A leucine on a helical face of the target, a sensor histidine kinase from Cyanophyceae, was touched by both helices of the starting 63-residue minibinder. All structures and outcomes described here were computed, and none was tested in the laboratory.

Target sequence: METALRRMANDPDIATTHLKTSRDIARSGLTEARRSVSALRPQLLEHGNLYTAIDRLANRLFADTNIQVTCNLVGEAYPLLPEVEDNLLRIGQEALMNAFKHAIASTIEIELAYESDRCSLRIRDNGQGFDTVNLSVSDRFGLLGMTERAERIGSRLTIQSQIGQGTEVKVEVGNIV

Starting binder: MSSMSPEEERLAALRRVRRQMRRVADAARSAGSPAGMRELERALRDLLRDSEIALVVFESSSR

Predicted complex (target, then binder):
Amino acid sequence: METALRRMANDPDIATTHLKTSRDIARSGLTEARRSVSALRPQLLEHGNLYTAIDRLANRLFADTNIQVTCNLVGEAYPLLPEVEDNLLRIGQEALMNAFKHAIASTIEIELAYESDRCSLRIRDNGQGFDTVNLSVSDRFGLLGMTERAERIGSRLTIQSQIGQGTEVKVEVGNIV
Amino acid sequence: MSSMSPEEERLAALRRVRRQMRRVADAARSAGSPAGMRELERALRDLLRDSEIALVVFESSSR
Repeated sequence: METALRRMANDPDIATTHLKTSRDIARSGLTEARRSVSALRPQLLEHGNLYTAIDRLANRLFADTNIQVTCNLVGEAYPLLPEVEDNLLRIGQEALMNAFKHAIASTIEIELAYESDRCSLRIRDNGQGFDTVNLSVSDRFGLLGMTERAERIGSRLTIQSQIGQGTEVKVEVGNIV
Repeated sequence: MSSMSPEEERLAALRRVRRQMRRVADAARSAGSPAGMRELERALRDLLRDSEIALVVFESSSR
């Protein structure tokens, strides 16, 4: 827990990125909270829903396929800021959709891991892979969108893919707790 | 008494932000009630304030 904060205290670029994200989330959240004072509050902020949402999406996408999909929760889920959870879900959705459309895989492994100082989402397939340099226009927009979402929550998207080697998408968000 | 190092000042600022982030997350779980909505607004306001303070602390340290 404290180790992550000490690292941030000594790395101004990382700390500033996370702090700007926190400021922007707080600003947006205040606006939304004030607009919603007179409206019914949806249950979109329930804790634990990220894993269930990813698992449900994966089962829906691959239900009529012969692809083996596993979705694992590692560690004990803890609350993340609502916007962080929303962006992780959208990254997962895009990564799973890409695997569904392009991978020609026999297995897909999904891991949502909660560690004391970070949370990570990893989606890996054993499909055909792709060349990250020569993407179609549509695939470039998908990767850009995931990258922008990761940056919005102060994270870095990692994509490892080569033709014949499958694809892994990973995003990791620091937990300032 | 006031002789905190720059690292100690940065760490203290980060701890305040962490506390407010926990408050926001906890309040979001209770946002279905009027009391929960009021606490969520307070926690968000405090998170905004402490995030801005921490940014100033880090900017001062990076010169």

That leucine, Leu19, lay between a patch covered by binder helix 1 (target Leu5, Met8 and Ala9) and a stretch followed by helix 2 (target Ser22 to Arg34). Each round mutated the binder and was compared with the parent sequence, the best design up to that point.

## Round 1

Glu41Ala with Leu48Val was predicted to be harmful. In helix 2, Ala41 gave up the salt bridge to target Arg34 and only grazed Leu30, while Val48 lay against target Ala26 and Arg27 instead of Arg23 and Ala26. The binder also shifted, so neither shortened side chain could be blamed alone.

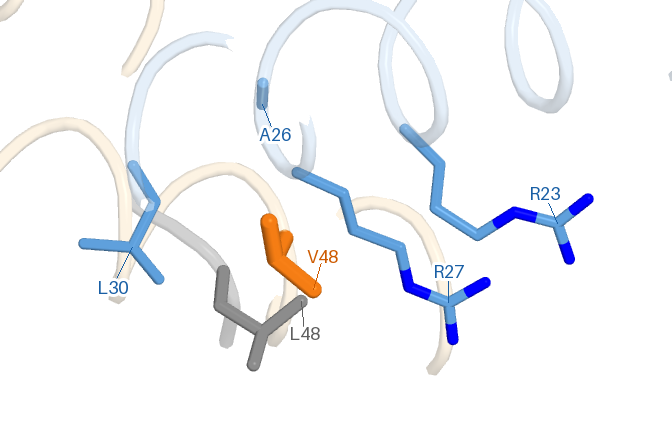
Leu48Val near target Arg23, Ala26, Arg27 and Leu30, with the old side chain gray, the new one orange and target residues blue. Here and below, any dashes link polar atoms that lie close in one sampled model; the text goes by what most predictions agree on, which may be fewer bonds.

## Round 2

The variant carrying Arg10Leu and Leu55Ile was expected to be a weaker binder. Arg10, in helix 1, had hydrogen-bonded to the backbone of target Ala9, which a leucine side chain cannot do. Leu55, in helix 2, had covered target Thr16, Leu19, Lys20 and Arg23. The variant could not be placed reliably, leaving its contacts unknown.

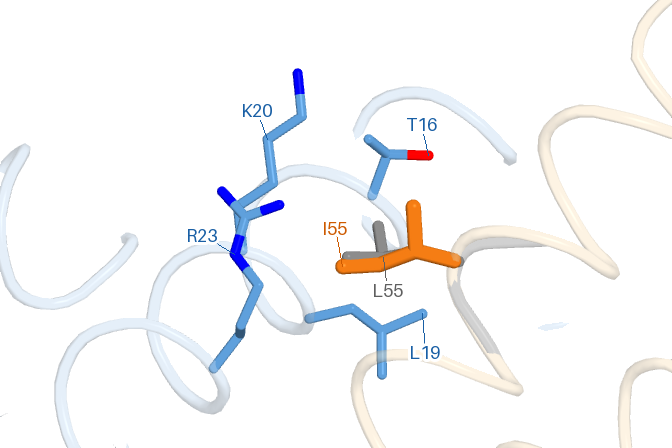
Leu55Ile laid onto the parent's pose, beside target Thr16, Leu19, Lys20 and Arg23.

## Round 3

Arg10Trp and Arg29His together were predicted to be very harmful. Again the binding geometry was uncertain. Arg29 had made no lasting contact, so losing Arg10's bond to target Ala9 was a plausible cause, though an unproven one.

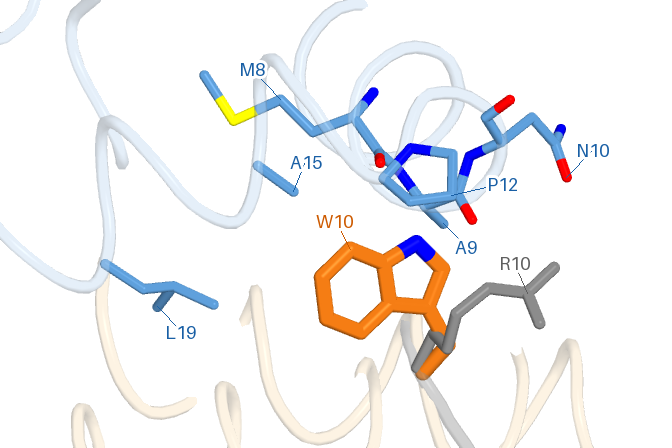
Arg10Trp laid onto the parent's pose, near target Ala9, Asn10 and Pro12.

## Round 4

Ala25Ser with Glu52Asp was predicted to be harmless, leaving the design about level with its parent. Ser25, in helix 1, picked up a contact with target Pro79. The shorter Asp52, in helix 2, lost the salt bridge to target Arg27 and scarcely reached Arg23, suggesting that this bridge was dispensable or its loss offset. The parent sequence was retained.

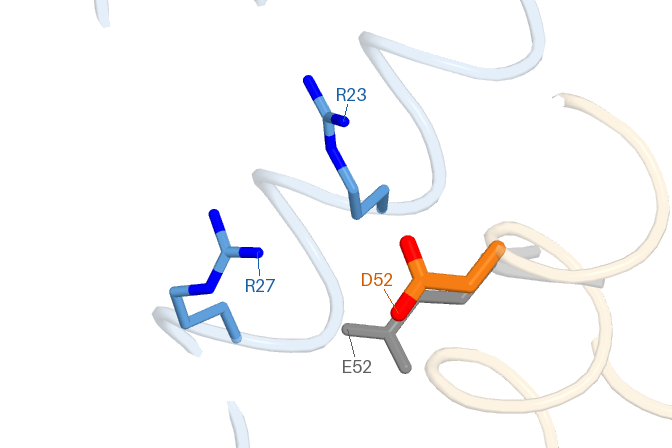
Glu52Asp beside target Arg23 and Arg27.

## Round 5

Glu7Val and Leu44Tyr gave what was expected to be a stronger binder. Val7, in helix 1, lost a hydrogen bond to target Asn10. In helix 2, Tyr44 kept leucine's contacts with target Gly29 and Leu30 and added Ala26; such small target residues probably leave room for a broad ring. Binder Ser51 also gained a hydrogen bond to target Ser22. Both mutations entered the parent sequence.

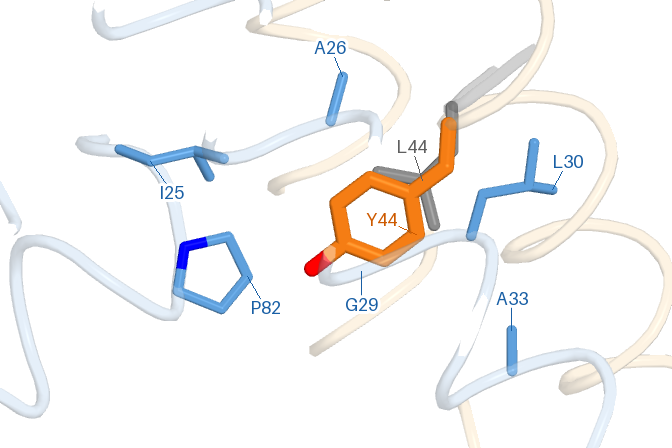
Leu44Tyr near target Ala26, Gly29 and Leu30.

## Round 6

The combination of Val7Ala, Tyr44Leu and Ser51Ile was predicted to be harmful. Position 7 remained at the fringe of the interface, and Leu44 withdrew from target Ala26. Ile51 reached target Leu19 but could not hydrogen-bond to Ser22. Either loss in helix 2 may have mattered.

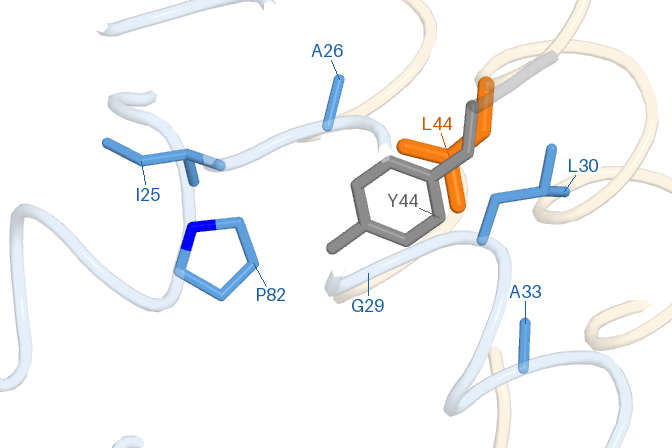
Tyr44Leu near target Ala26, Gly29 and Leu30.

## Round 7

Val7Thr, Arg38Leu and Tyr44Trp were jointly predicted to be helpful. Thr7 stayed peripheral. Arg38, in helix 2, had lacked a stable partner, whereas Leu38 nestled against target Val37, Gln93 and Met97. The larger ring of Trp44 added target Ile25 to tyrosine's contacts.

The binder shifted, with Glu39 gaining a salt bridge to target Lys101 and helix 1 leaving target Leu81 and Ile176. Added nonpolar burial at 38 and 44 was a likely benefit, though neither was tested alone. All three mutations were carried forward.

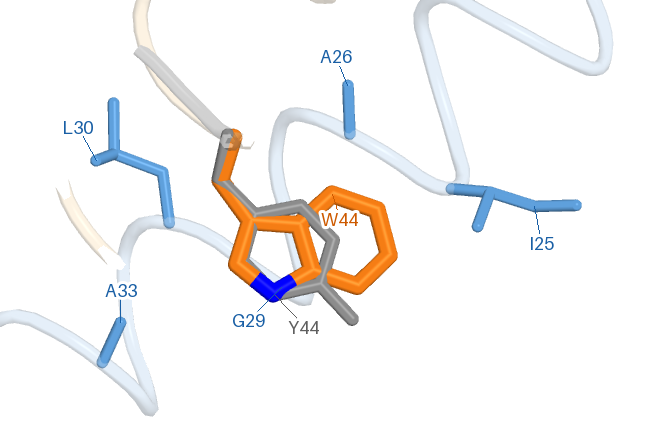
Tyr44Trp, with the old binder laid onto the new pose, near target Ile25, Ala26, Gly29 and Leu30.

## Round 8

With Asp46Glu and Leu48Phe, the design was expected to be a much weaker binder. Asp46, in helix 2, had rested on target Phe141, but Glu46 merely brushed Lys101 and Ser138. Phe48 kept target Arg23 and Arg27 but lost Ala26. As valine had also fared poorly at 48, leucine's shape may suit this spot.

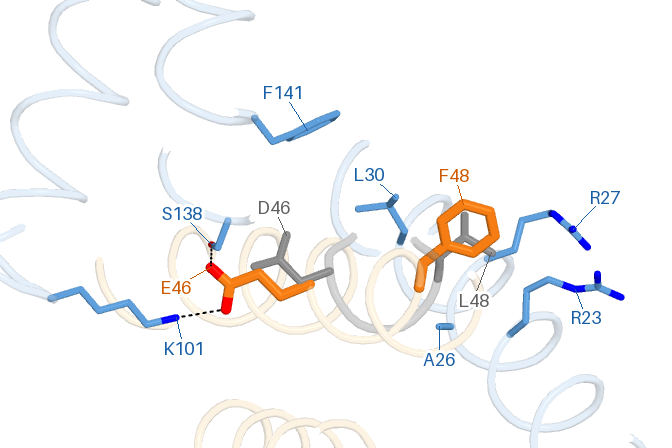
Leu48Phe and Asp46Glu with target Arg23, Ala26, Arg27, Lys101 and Phe141.

## Round 9

Leu14Val plus Arg15Trp, both in helix 1, was predicted to be very harmful. Leu14 had spanned target Leu5, Met8, Ala9 and Leu19, whereas the shorter valine reached only Leu5. Trp15 escaped arginine's proximity to the like-charged target Arg6, but lost the salt bridge to Glu2 and found no replacement.

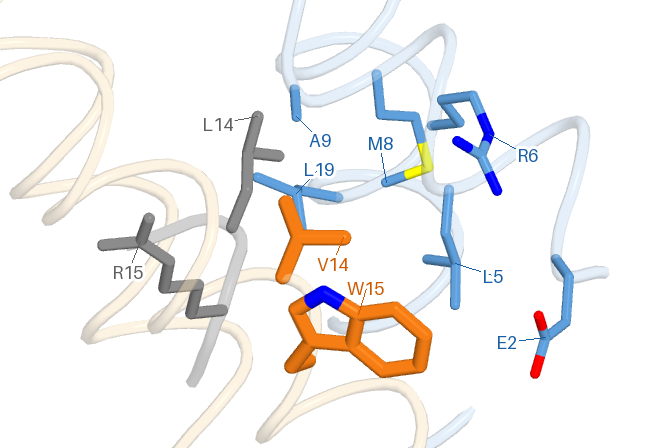
Leu14Val and Arg15Trp with target Glu2, Leu5, Arg6, Met8, Ala9 and Leu19.

## Round 10

Glu39Lys and Glu52Tyr produced what was expected to be a weaker binder. Charge reversal at 39 ended the salt bridge to target Lys101. Tyr52 left target Arg23 and Arg27 for Phe141, and binder Arg42 lost its bridge to target Glu94. Since the Arg27 bridge had been lost harmlessly in round 4, the other changes seemed likelier causes.

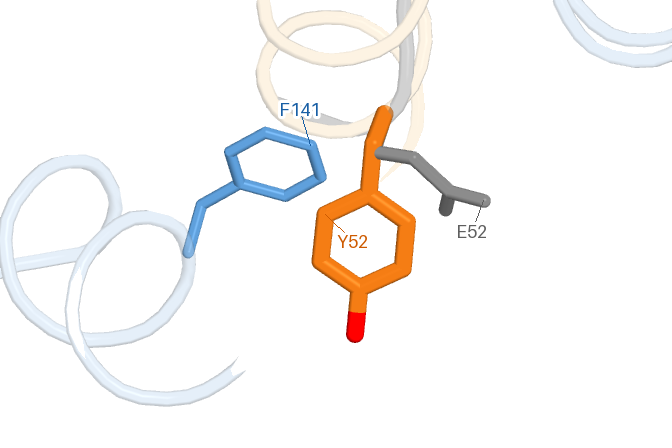
Glu52Tyr, with the old binder laid onto the new pose, beside target Phe141.

## Round 11

Leu14Met, Arg18Met and Arg49Lys were predicted to be harmful as a set. Met14 kept most of leucine's partners but lost target Ala9. Met18, also in helix 1, traded a salt bridge to target Glu2 and contact with Leu5 for contact with Met1. Lys49, in helix 2, still met target Phe141, pointing suspicion toward helix 1.

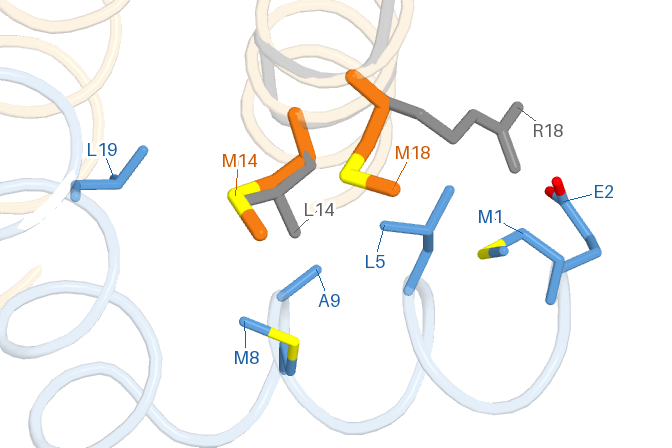
Leu14Met and Arg18Met near target Met1, Glu2, Leu5, Ala9 and Leu19.

## Round 12

A much weaker binder was expected from Arg18Ala with Trp44Ile. Ala18 still touched target Leu5 but could not pair with Glu2. Ile44 no longer reached target Ile25, consistent with this shallow surface preferring a large ring.

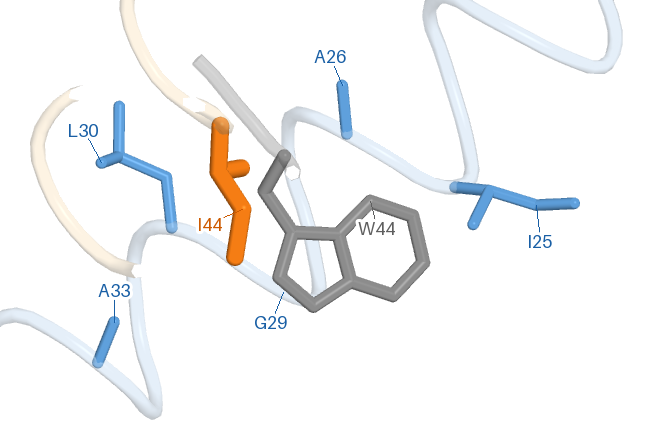
Trp44Ile near target Ile25, Ala26, Gly29 and Leu30.

## Round 13

Thr7Ile, Ala35Ile and Ser51Met were together predicted to be very harmful. Ile7 remained marginal. Ile35, in helix 2, extended alanine's contact with target Phe100 to Leu61, Phe62 and Met97, while Met51 lost the hydrogen bond to target Ser22. Binder Val17 and Trp44 lost target Leu19 and Ile25, respectively, so the added bulk may have disturbed the fit elsewhere.

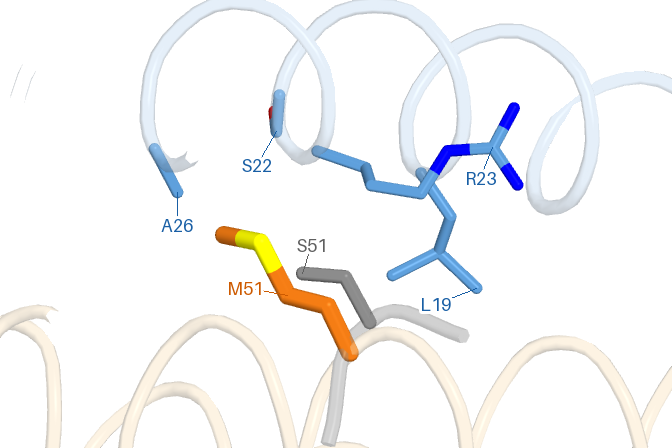
Ser51Met near target Leu19, Ser22, Arg23 and Ala26.

## Round 14

The Trp44Tyr, Arg45Met and Arg49Gln variant was expected to be a far weaker binder. Tyr44 lost target Ile25 and Ala26. Met45 stayed on target Leu30 but gave up a salt bridge to Glu94, and Gln49 left target Phe141. Binder Arg42 also lost target Met97 and Asn98, suggesting a general loosening of helix 2.

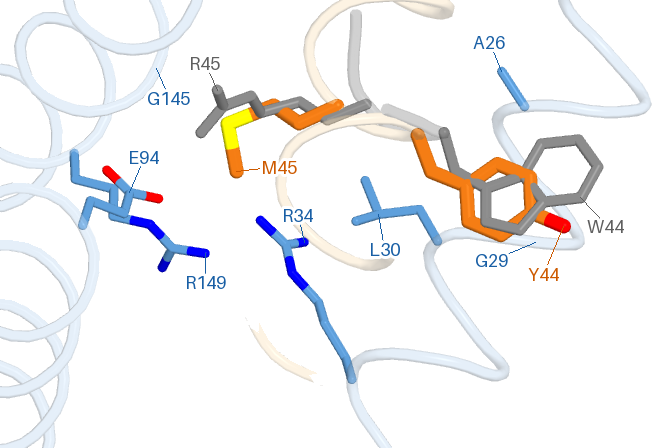
Trp44Tyr and Arg45Met near target Ala26, Gly29, Leu30 and Glu94.

## Round 15

Leu14Ile with Glu41Gln was predicted to be very harmful. Isoleucine, branching closer to the backbone, missed target Leu19. Neutral Gln41 touched target Ala33, Arg34 and Val37 but formed no salt bridge. The binder moved, and its Glu39 parted from target Lys101.

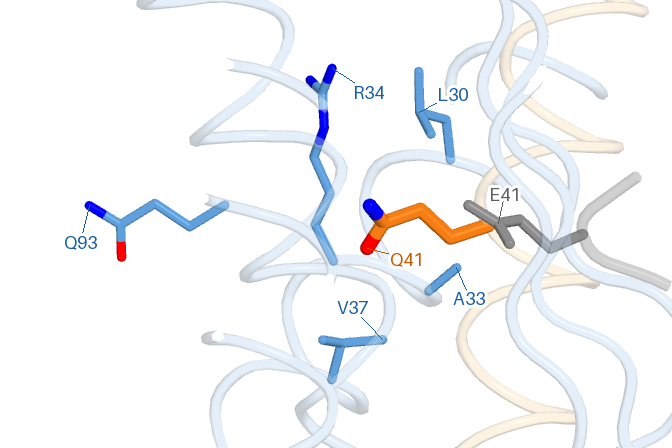
Glu41Gln near target Ala33, Arg34 and Val37.

## Round 16

Arg42Asn and Asp46Val were predicted to be harmful. Arg42, in helix 2, had paired with target Glu94, lain along Met97 and hydrogen-bonded to Asn98. Asparagine, short and uncharged, only skimmed target Gln93 and Met97. Val46 lost target Phe141 and hardly reached Lys101.

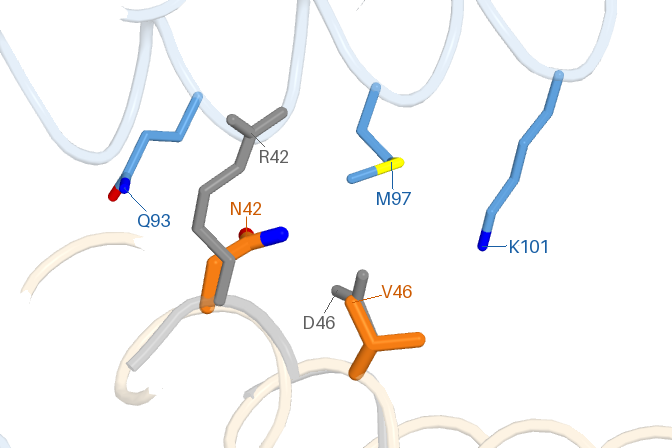
Arg42Asn and Asp46Val, with the old binder laid onto the new pose, near target Gln93, Met97 and Lys101.

## Round 17

Leu11Trp, Ala35Leu and Glu41Asp yielded what was expected to be a weaker binder. Trp11, in helix 1, kept target Leu5 and Arg6, but binder Arg15 lost its bridge to target Glu2. Leu35 added target Leu61 to Phe100. Asp41 met target Val37 instead of Ala33 and Arg34, suggesting that the salt bridge required glutamate's length as well as its charge.

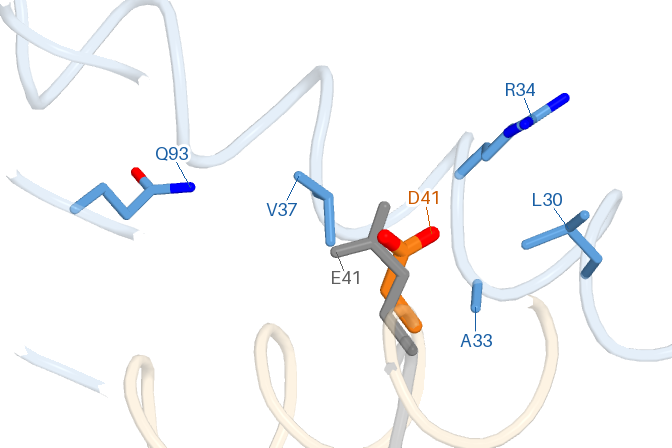
Glu41Asp near target Ala33, Arg34 and Val37.

## What the predictions favor

The best design was that of round 7, carrying Glu7Thr, Arg38Leu and Leu44Trp relative to the start. It was expected to be a much stronger binder than the starting design, and its interface was modelled with confidence.

Final binder: MSSMSPTEERLAALRRVRRQMRRVADAARSAGSPAGMLELERAWRDLLRDSEIALVVFESSSR

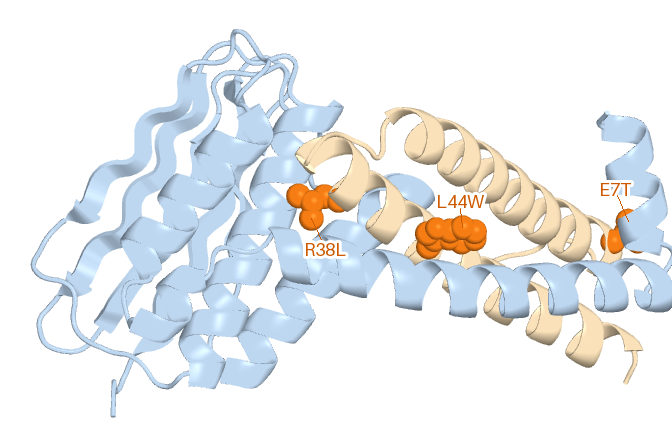
The final complex, with the target pale blue, the binder pale orange and side chains that differ from the start as orange spheres.

Because mutations always came in groups, preferences at single positions remain inferences. The predictions favored a large aromatic at binder position 44, best represented by tryptophan over target Ile25, Ala26, Gly29 and Leu30, and leucine at 38 against target Val37 and Met97. They also favored keeping leucine at 14 and 55, around target Leu19, and at 48, over target Ala26.

Among polar contacts, they favored arginine at 15 and 18 for target Glu2, at 42 and 45 for Glu94, and at 10 for the Ala9 backbone. Glutamate suited 39 and 41, facing target Lys101 and Arg34, and serine suited 51, beside target Ser22. Asp46 and a long basic side chain at 49 maintained contact with target Phe141. Position 7 contributed little contact, and 52 tolerated aspartate.

The predictions argued against shrinking position 44, reshaping Leu14 or Leu48, removing the charges at 39, 41 and 42, shortening Glu41, and adding bulk at 35 or 51, even where the larger side chain touched more of the target.